User: The target is a helix-turn-helix protein from Corynebacterium.

Target sequence: MAGHPRRKPDTYGLEIAAQMRSVLAAHNLRQRRVAELTSISTSQLSQYFRGEKSPTVDEFIEICIAMDIPPQEVFTKAIETVAARHRQIPGVEAYGATQRMMTGRS

Starting antibody Fv, numbered sequentially along each chain (H: heavy, L: light; target residues carry no prefix): VH: QVQLVESGPGRVKPSQTLSLTCTVSGDSVSNIYVFWNWIRQPAGKELEWIGRIKASGSTKYNPSLKSRVTISVDRSKNEFSLTLNSVTAADTAVYFCGRGSRQGYIDYWGQGTLVTVSS VL: AIQMTQSPSTLSASVGDRVTITCRASQDIEKYLAWYQQKPGKAPKLLIYDATKLQSGVPTRFSGSGSGTEFTLTISSLQPDDFASYYCQQYVRGSTFGRGTKVEIK

Predicted structure:
Amino acid sequence: MAGHPRRKPDTYGLEIAAQMRSVLAAHNLRQRRVAELTSISTSQLSQYFRGEKSPTVDEFIEICIAMDIPPQEVFTKAIETVAARHRQIPGVEAYGATQRMMTGRS
Amino acid sequence: QVQLVESGPGRVKPSQTLSLTCTVSGDSVSNIYVFWNWIRQPAGKELEWIGRIKASGSTKYNPSLKSRVTISVDRSKNEFSLTLNSVTAADTAVYFCGRGSRQGYIDYWGQGTLVTVSS
Amino acid sequence: AIQMTQSPSTLSASVGDRVTITCRASQDIEKYLAWYQQKPGKAPKLLIYDATKLQSGVPTRFSGSGSGTEFTLTISSLQPDDFASYYCQQYVRGSTFGRGTKVEIK
Repeated sequence: MAGHPRRKPDTYGLEIAAQMRSVLAAHNLRQRRVAELTSISTSQLSQYFRGEKSPTVDEFIEICIAMDIPPQEVFTKAIETVAARHRQIPGVEAYGATQRMMTGRS
Repeated sequence: QVQLVESGPGRVKPSQTLSLTCTVSGDSVSNIYVFWNWIRQPAGKELEWIGRIKASGSTKYNPSLKSRVTISVDRSKNEFSLTLNSVTAADTAVYFCGRGSRQGYIDYWGQGTLVTVSS
Repeated sequence: AIQMTQSPSTLSASVGDRVTITCRASQDIEKYLAWYQQKPGKAPKLLIYDATKLQSGVPTRFSGSGSGTEFTLTISSLQPDDFASYYCQQYVRGSTFGRGTKVEIK
């Protein structure tokens, strides 16, 4: 039997998956094209894009390169999106670093 | 400024193994944004893609050659290599190494090296 | 494997002529096609990538068009330096080159 099951994606993992799907759409890319340009199977990529499983850091970087987008932009957008949700919750204060990330001039 | 140079023996006997090395300057074989390719061209004939390798060591080969081909990378020497087993006269060609963009087109080519398979 | 059919195999032309070379893919390759120029005893040189994009340093008399299965390389006004062989390449799945078109002096 294989090793321990990987933890399911949570808040940031799910948002990173959503951002990756957004890049596919914006760049008119098919998942099979990403599979061609990476060492990742179409089956595993499907799980990553749906947010059913998180890629490793190396896999995430490889996917971003295949989609022609800097990995840091995907991370930054995911963090900003989660932070924006927290500002919509009563009693949650905005922090200076969060404000800079929310204004997003990177 | 990126330069690729093929090296290896110019003659290989039938049934033996052809081995070539591509020395890279102006870039690194550890560059994760590119592919490292081998292509060949028999005299007066078409270009044939042999395969490619990424910095990770992941490879993809032309199906017609896959059973005989190995491509590898040597990070310490900044080189990548081609091994083709069980050669015949049909493997006589000019062999090129090439840097492929992240999309797969080849933007830098080596000068090529002739390999003749003969007794 | 994806077959690339290139036509004509040989083309005779004079300086100043408009030259058109075609490449047909056996399957839909979207935009993932490149054109190369090769002179005798030399390595190929990239001219066009992603079907229509001119590589840096390539003269503007070279242009590419097409998508899907039909592609064209055009030289608007043939120059003495343009007598060479031309190859197309698909890079949607592995890579396949066309058989080449030799452009000769008339």

Model: All structures and outcomes here are computed predictions, with no experimental check.

User: Does the H:Y33H/L:R93W candidate gain or lose predicted affinity compared with the starting design?

Model: It loses predicted affinity. In the starting design, H:Y33 rests against target I65, and L:R93 sits near the like-charged R32. The candidate cannot be placed reliably on the target, so its contacts and the share of each substitution are unknown.

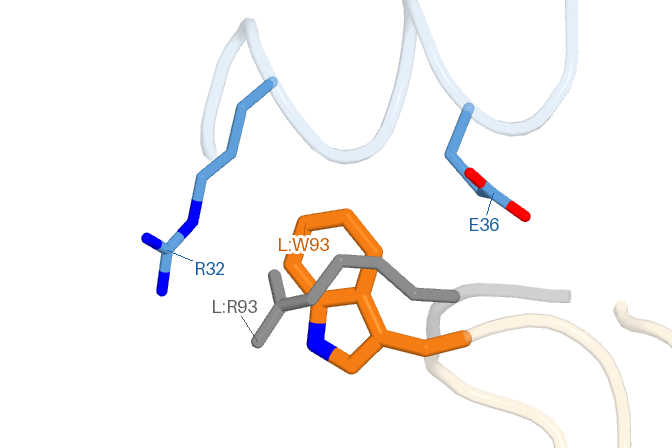
L:R93W near target R32 and E36, with the old side chain gray, the new one orange and target residues blue. These views use one predicted model apiece and draw its polar contacts as dashes; the discussion ignores those that don't recur across predictions.

User: Assume L:Y32W is introduced. Is binding predicted to drop?

Model: No, it is predicted to stay about level. The CDR-L1 tyrosine lies against R33, and the larger tryptophan also reaches L29, without evident benefit. The starting design remains the current lead.

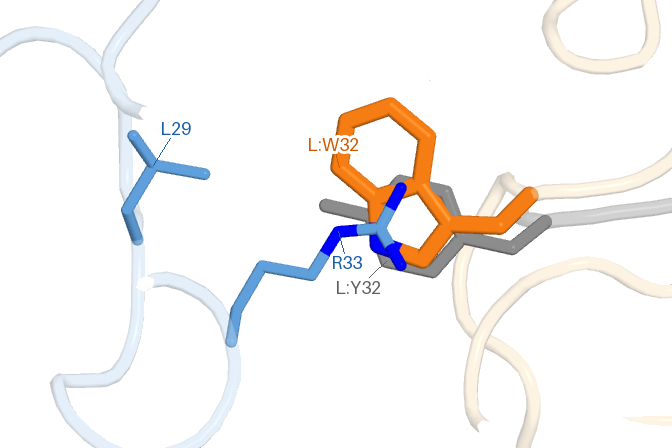
L:Y32W with target L29 and R33.

User: Consider H:S58D/L:Y32W. Does it raise, lower or preserve binding?

Model: It raises predicted binding and becomes the current lead. L:W32 again meets L29 and R33, while H:D58 in CDR-H2 only grazes S39, as the serine does. Elsewhere, H:R102 switches its salt bridge from D68 to E62, H:Q103 gains a hydrogen bond to the A66 backbone, and H:R52 and H:K54 lose theirs to the target backbone. Since L:Y32W alone is neutral, H:S58D seems to tip the balance, though its own contact does not explain how.

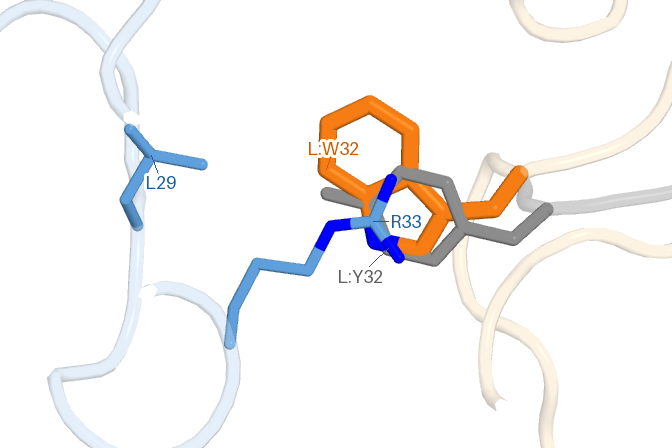
L:Y32W in the paired candidate, with target L29 and R33.

User: What happens when the binder carries H:Y33V/L:Y91Q?

Model: Predicted binding deteriorates sharply. In the current lead, H:Y33 covers I65 and the L:Y91 backbone hydrogen-bonds to R33. With both rings gone, no dependable binding pose emerges, and either substitution could be responsible.

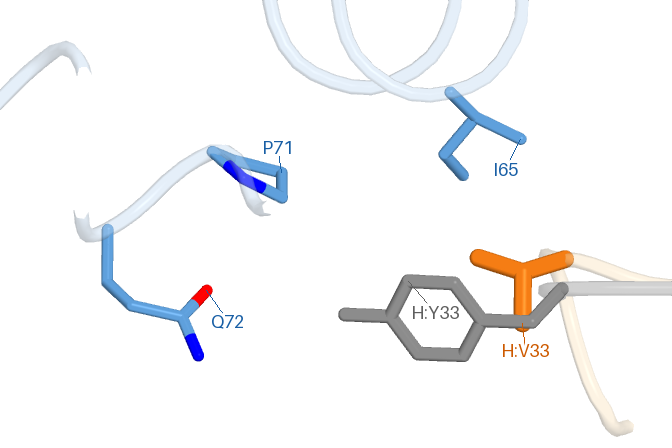
H:Y33V laid onto the earlier design's pose, with target I65, P71 and Q72.

User: Does L:V92D gain or lose affinity against the current lead?

Model: It gains predicted affinity and is carried forward. This CDR-L3 position keeps its backbone hydrogen bond to R33, and the aspartate adds a salt bridge to R32 that valine cannot make. H:R52 also picks up a salt bridge with E36. A small polar side chain plausibly suits this arginine-rich patch better than a hydrophobic one.

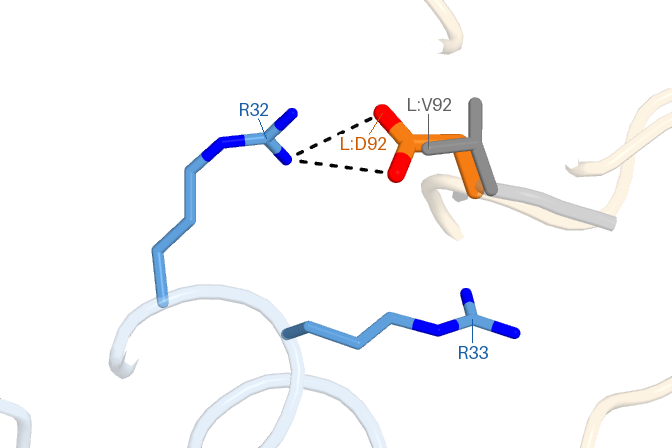
L:V92D with target R32 and R33.

User: Suppose H:R52H/H:K60E is introduced. Is binding predicted to drop?

Model: Yes, it is predicted to drop steeply. Both original CDR-H2 residues form salt bridges with E36. Histidine is shorter and mostly uncharged, and glutamate would repel E36. The candidate has no trustworthy pose, but losing the positive charge around E36 is a likely cause.

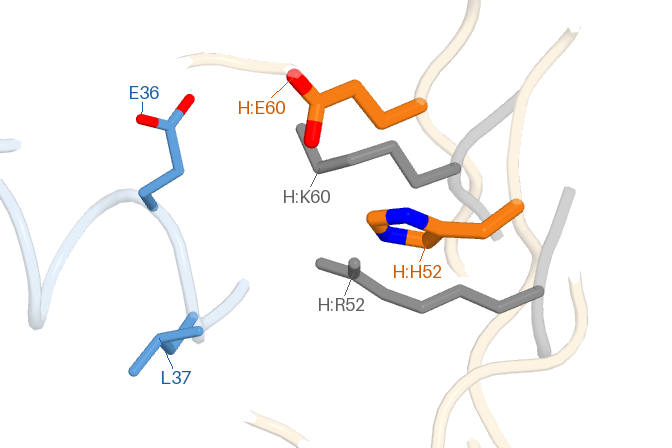
H:K60E and H:R52H with target E36 and L37.

User: Does H:K54H/L:D92Y raise, lower or preserve binding?

Model: It lowers predicted binding. H:K54 pairs with E62 and hydrogen-bonds to the L37 backbone, whereas histidine only brushes E62. L:Y92 keeps the backbone bond to R33 but gives up the salt bridge to R32. Either loss may contribute.

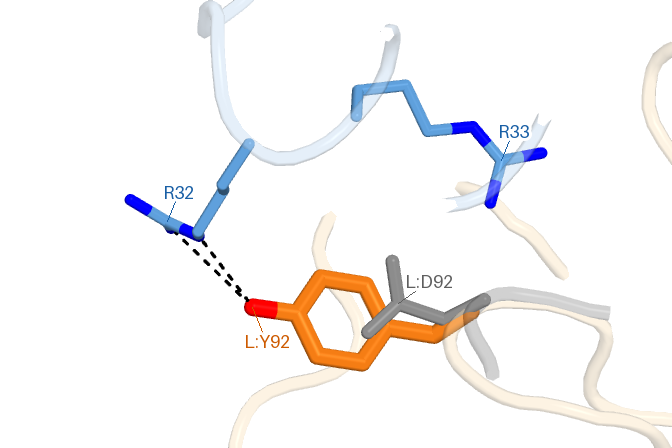
L:D92Y with target R32 and R33.

User: What happens with H:Q103T/H:G104L?

Model: Binding probably improves, and this becomes the current lead. In CDR-H3, threonine keeps the backbone bond to R33 but lacks the glutamine's side-chain bonds to R33 and A66. Leucine packs against L37, where glycine makes no lasting contact. H:R102 leaves E62 and L37 to hydrogen-bond with the I65 and A66 backbone, H:D58 settles against S39, and L:W32 loses L29. Covering hydrophobic L37 is a plausible benefit, though neither substitution is tried alone.

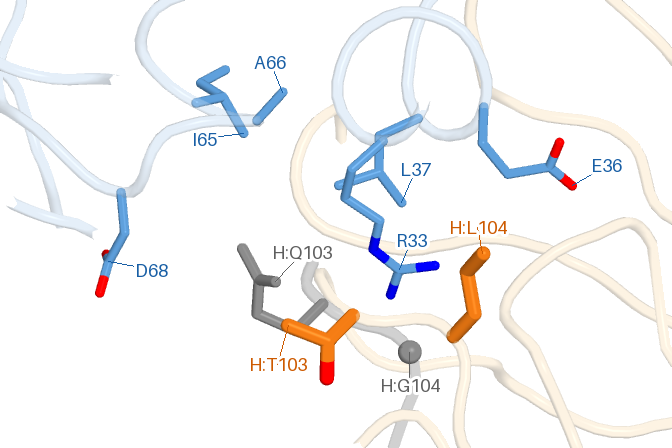
H:Q103T and H:G104L with target R33, E36, L37, I65, A66 and D68.

User: Does the L:D92S candidate gain or lose affinity?

Model: Neither; predicted affinity is roughly conserved. Serine gives up the R32 salt bridge and only skims R32, R33 and E36. That bridge therefore seems dispensable in the current lead, and being small and polar may be enough here. L:D92 stays.

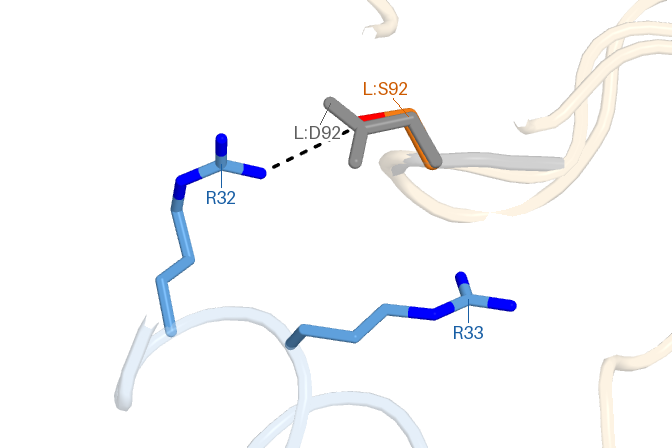
L:D92S with target R32 and R33.

User: Assume H:I32F/H:R52S is introduced. Does predicted binding drop?

Model: Yes, by a large margin. H:I32 in CDR-H1 packs against I65, which the bulkier phenylalanine hardly reaches. H:S52 makes no stable contact, forfeiting the arginine's salt bridge and backbone hydrogen bond with E36. H:R102 also loses its bond to I65. Hydrophobic and charged contacts weaken together, so their effects cannot be separated.

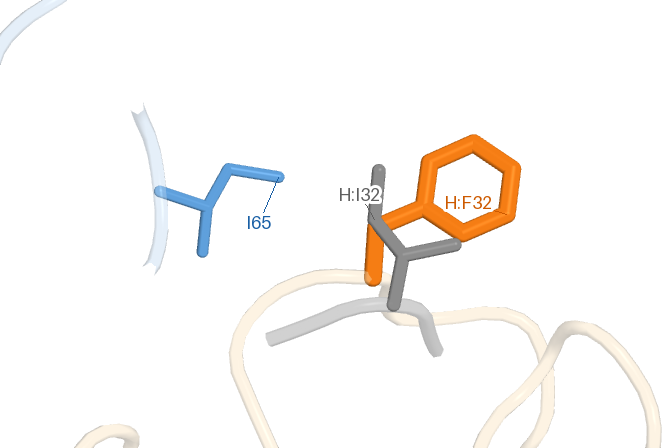
H:I32F with target I65.

User: Consider H:F35L. Does it raise, lower or preserve binding?

Model: It lowers predicted binding. The phenylalanine sits against L37, and leucine, although also hydrophobic, appears too small to hold that contact. Other contacts go too: H:K60 with E36, H:R102 with the I65 backbone, and the L:D28 salt bridge with R30. The ring may help seat the whole interface.

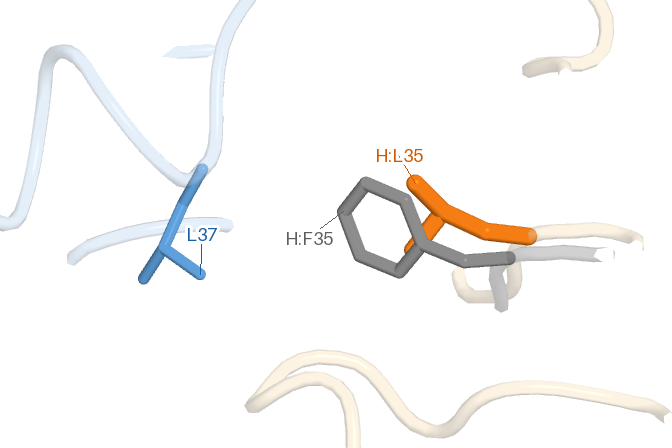
H:F35L with target L37.

User: What happens when the binder carries H:Y33S/H:T103Y?

Model: Binding probably deteriorates. Serine keeps little of the tyrosine's contact with I65. H:Y103 retains the backbone bond to R33 and adds packing against D68, and L:W32 regains L29, but the H:R102 bond to A66 and the L:D28 bridge to R30 disappear. Uncovering I65 may cost more than the new packing supplies.

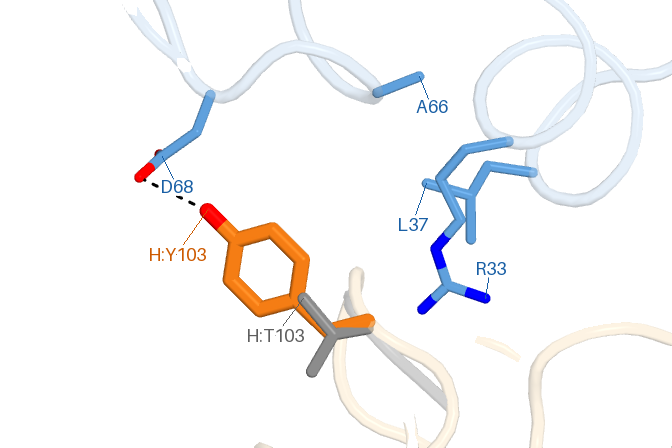
H:T103Y with target R33, L37, A66 and D68.

User: Does H:R52G/L:W32D gain or lose affinity?

Model: It loses a great deal of predicted affinity. Glycine removes the side chain that grips E36, and aspartate removes the ring lying against R33. An acid might look complementary to R33, but the model finds no convincing pose in which to judge that.

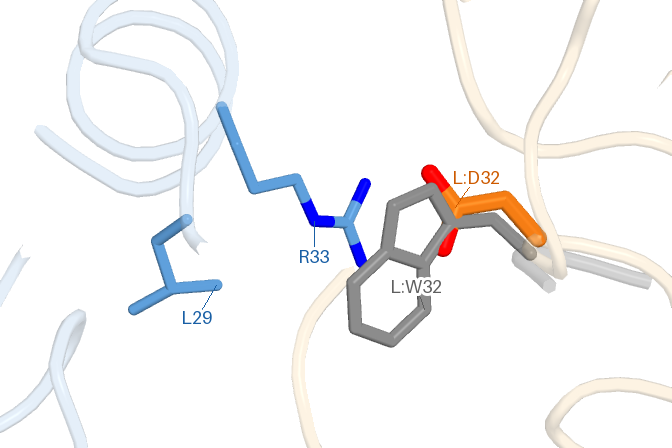
L:W32D laid onto the earlier design's pose, with target L29 and R33.

User: Suppose H:S56D/L:D92R is introduced. Is binding predicted to drop?

Model: Yes, it is predicted to drop. H:S56 has no regular partner; aspartate hydrogen-bonds to S39 but sits near the acidic E62. L:R92 gains a backbone bond to R33, yet loses the R32 bridge and approaches the basic R30. H:K54 and H:K60 gain contacts with T38, while the H:K54 bond to L37, the H:R102 bond to I65 and the L:D28 bridge to R30 break. Charge repulsion at either site could explain the decline.

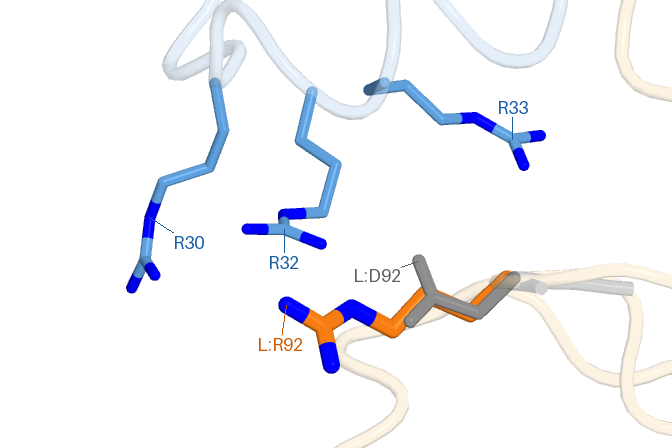
L:D92R with target R30, R32 and R33.

User: Does L:Y91R raise, lower or preserve binding?

Model: It lowers predicted binding. The backbone bond to R33 survives and L:W32 reaches L29, but H:R52 loses its hold on E36 and H:K54 its bond to L37. The tyrosine may support the neighbouring heavy-chain contacts in a way that a flexible, charged arginine cannot.

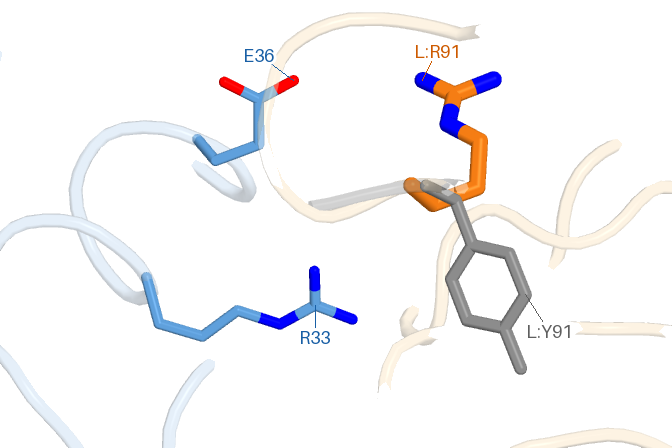
L:Y91R with target R33 and E36.

User: What happens with L:R93S?

Model: Binding probably stays level. The arginine packs against R32 despite their shared charge, while serine only grazes R32 and E36. Lost packing and relieved repulsion may cancel, or both may be minor. The current lead is unchanged.

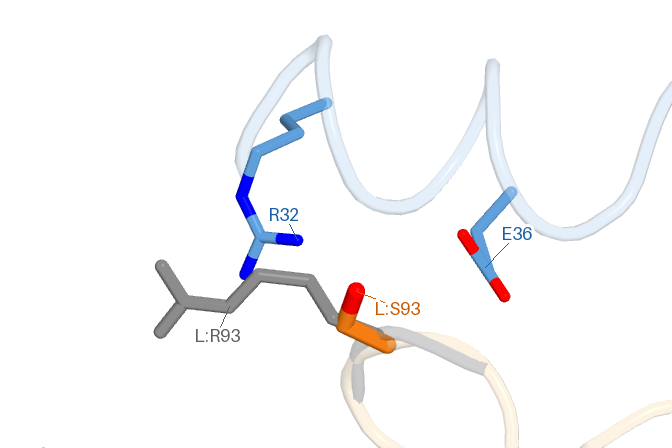
L:R93S with target R32 and E36.

User: Does L:R93K gain or lose affinity?

Model: Neither; predicted affinity is about the same, and L:R93 stays. Lysine keeps the charge but leaves R32 and makes only faint contact with E36. Together with the serine result, this suggests the side chain contributes little.

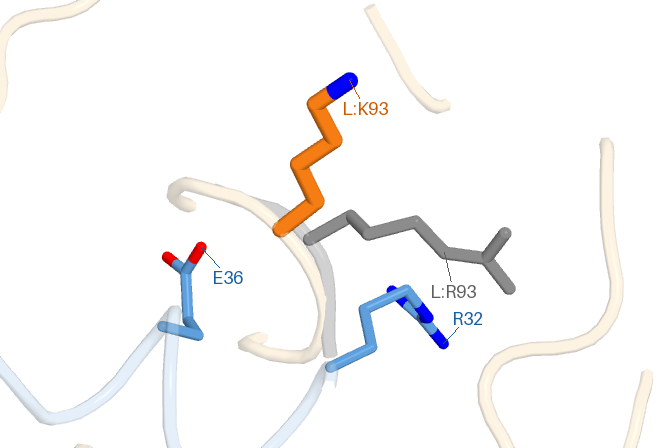
L:R93K with target R32 and E36.

User: Which design is best overall?

Model: The design carrying H:S58D/H:Q103T/H:G104L/L:Y32W/L:V92D. It is predicted to bind far better than the start, with moderate confidence in the modelled interface.

Final sequence: VH: QVQLVESGPGRVKPSQTLSLTCTVSGDSVSNIYVFWNWIRQPAGKELEWIGRIKASGDTKYNPSLKSRVTISVDRSKNEFSLTLNSVTAADTAVYFCGRGSRTLYIDYWGQGTLVTVSS VL: AIQMTQSPSTLSASVGDRVTITCRASQDIEKWLAWYQQKPGKAPKLLIYDATKLQSGVPTRFSGSGSGTEFTLTISSLQPDDFASYYCQQYDRGSTFGRGTKVEIK

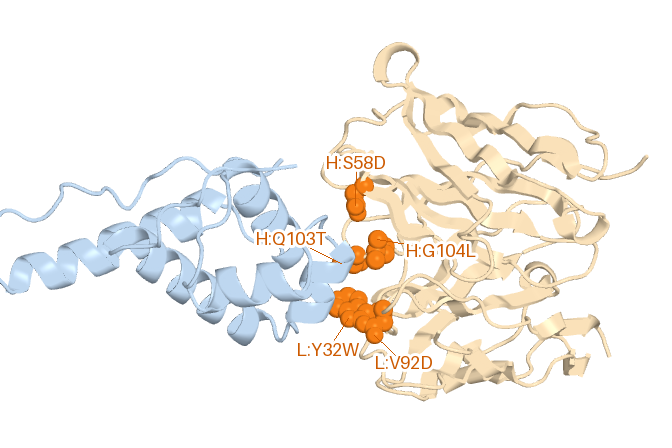
The final complex, with the target pale blue, the binder pale orange and side chains that differ from the start as orange spheres.

User: What does this target want from a binder?

Model: The predictions favor hydrophobic cover for target L37 and I65: aromatic H:F35 with H:L104 on the first, and H:I32 with H:Y33 on the second. They also favor long basic side chains facing the acids, with H:R52 and H:K60 at E36, H:K54 at E62 and H:R102 at D68.

On the target's basic patch, they favor a ring at L:32 against R33, a small polar or acidic residue at L:92 near R32, and tyrosine at L:91. L:D28 and L:E30 pair with R30, although neither is varied. H:D58 and H:T103 belong to favored pairs, and L:93 accepts arginine, lysine or serine.

The predictions argue against shrinking H:F35, putting arginine at L:91, or bringing like charges near E36, E62 or R30. Every candidate replacing H:R52 fares far worse and every one replacing H:Y33 also declines, though the evidence on those two positions and on like charges comes from paired substitutions.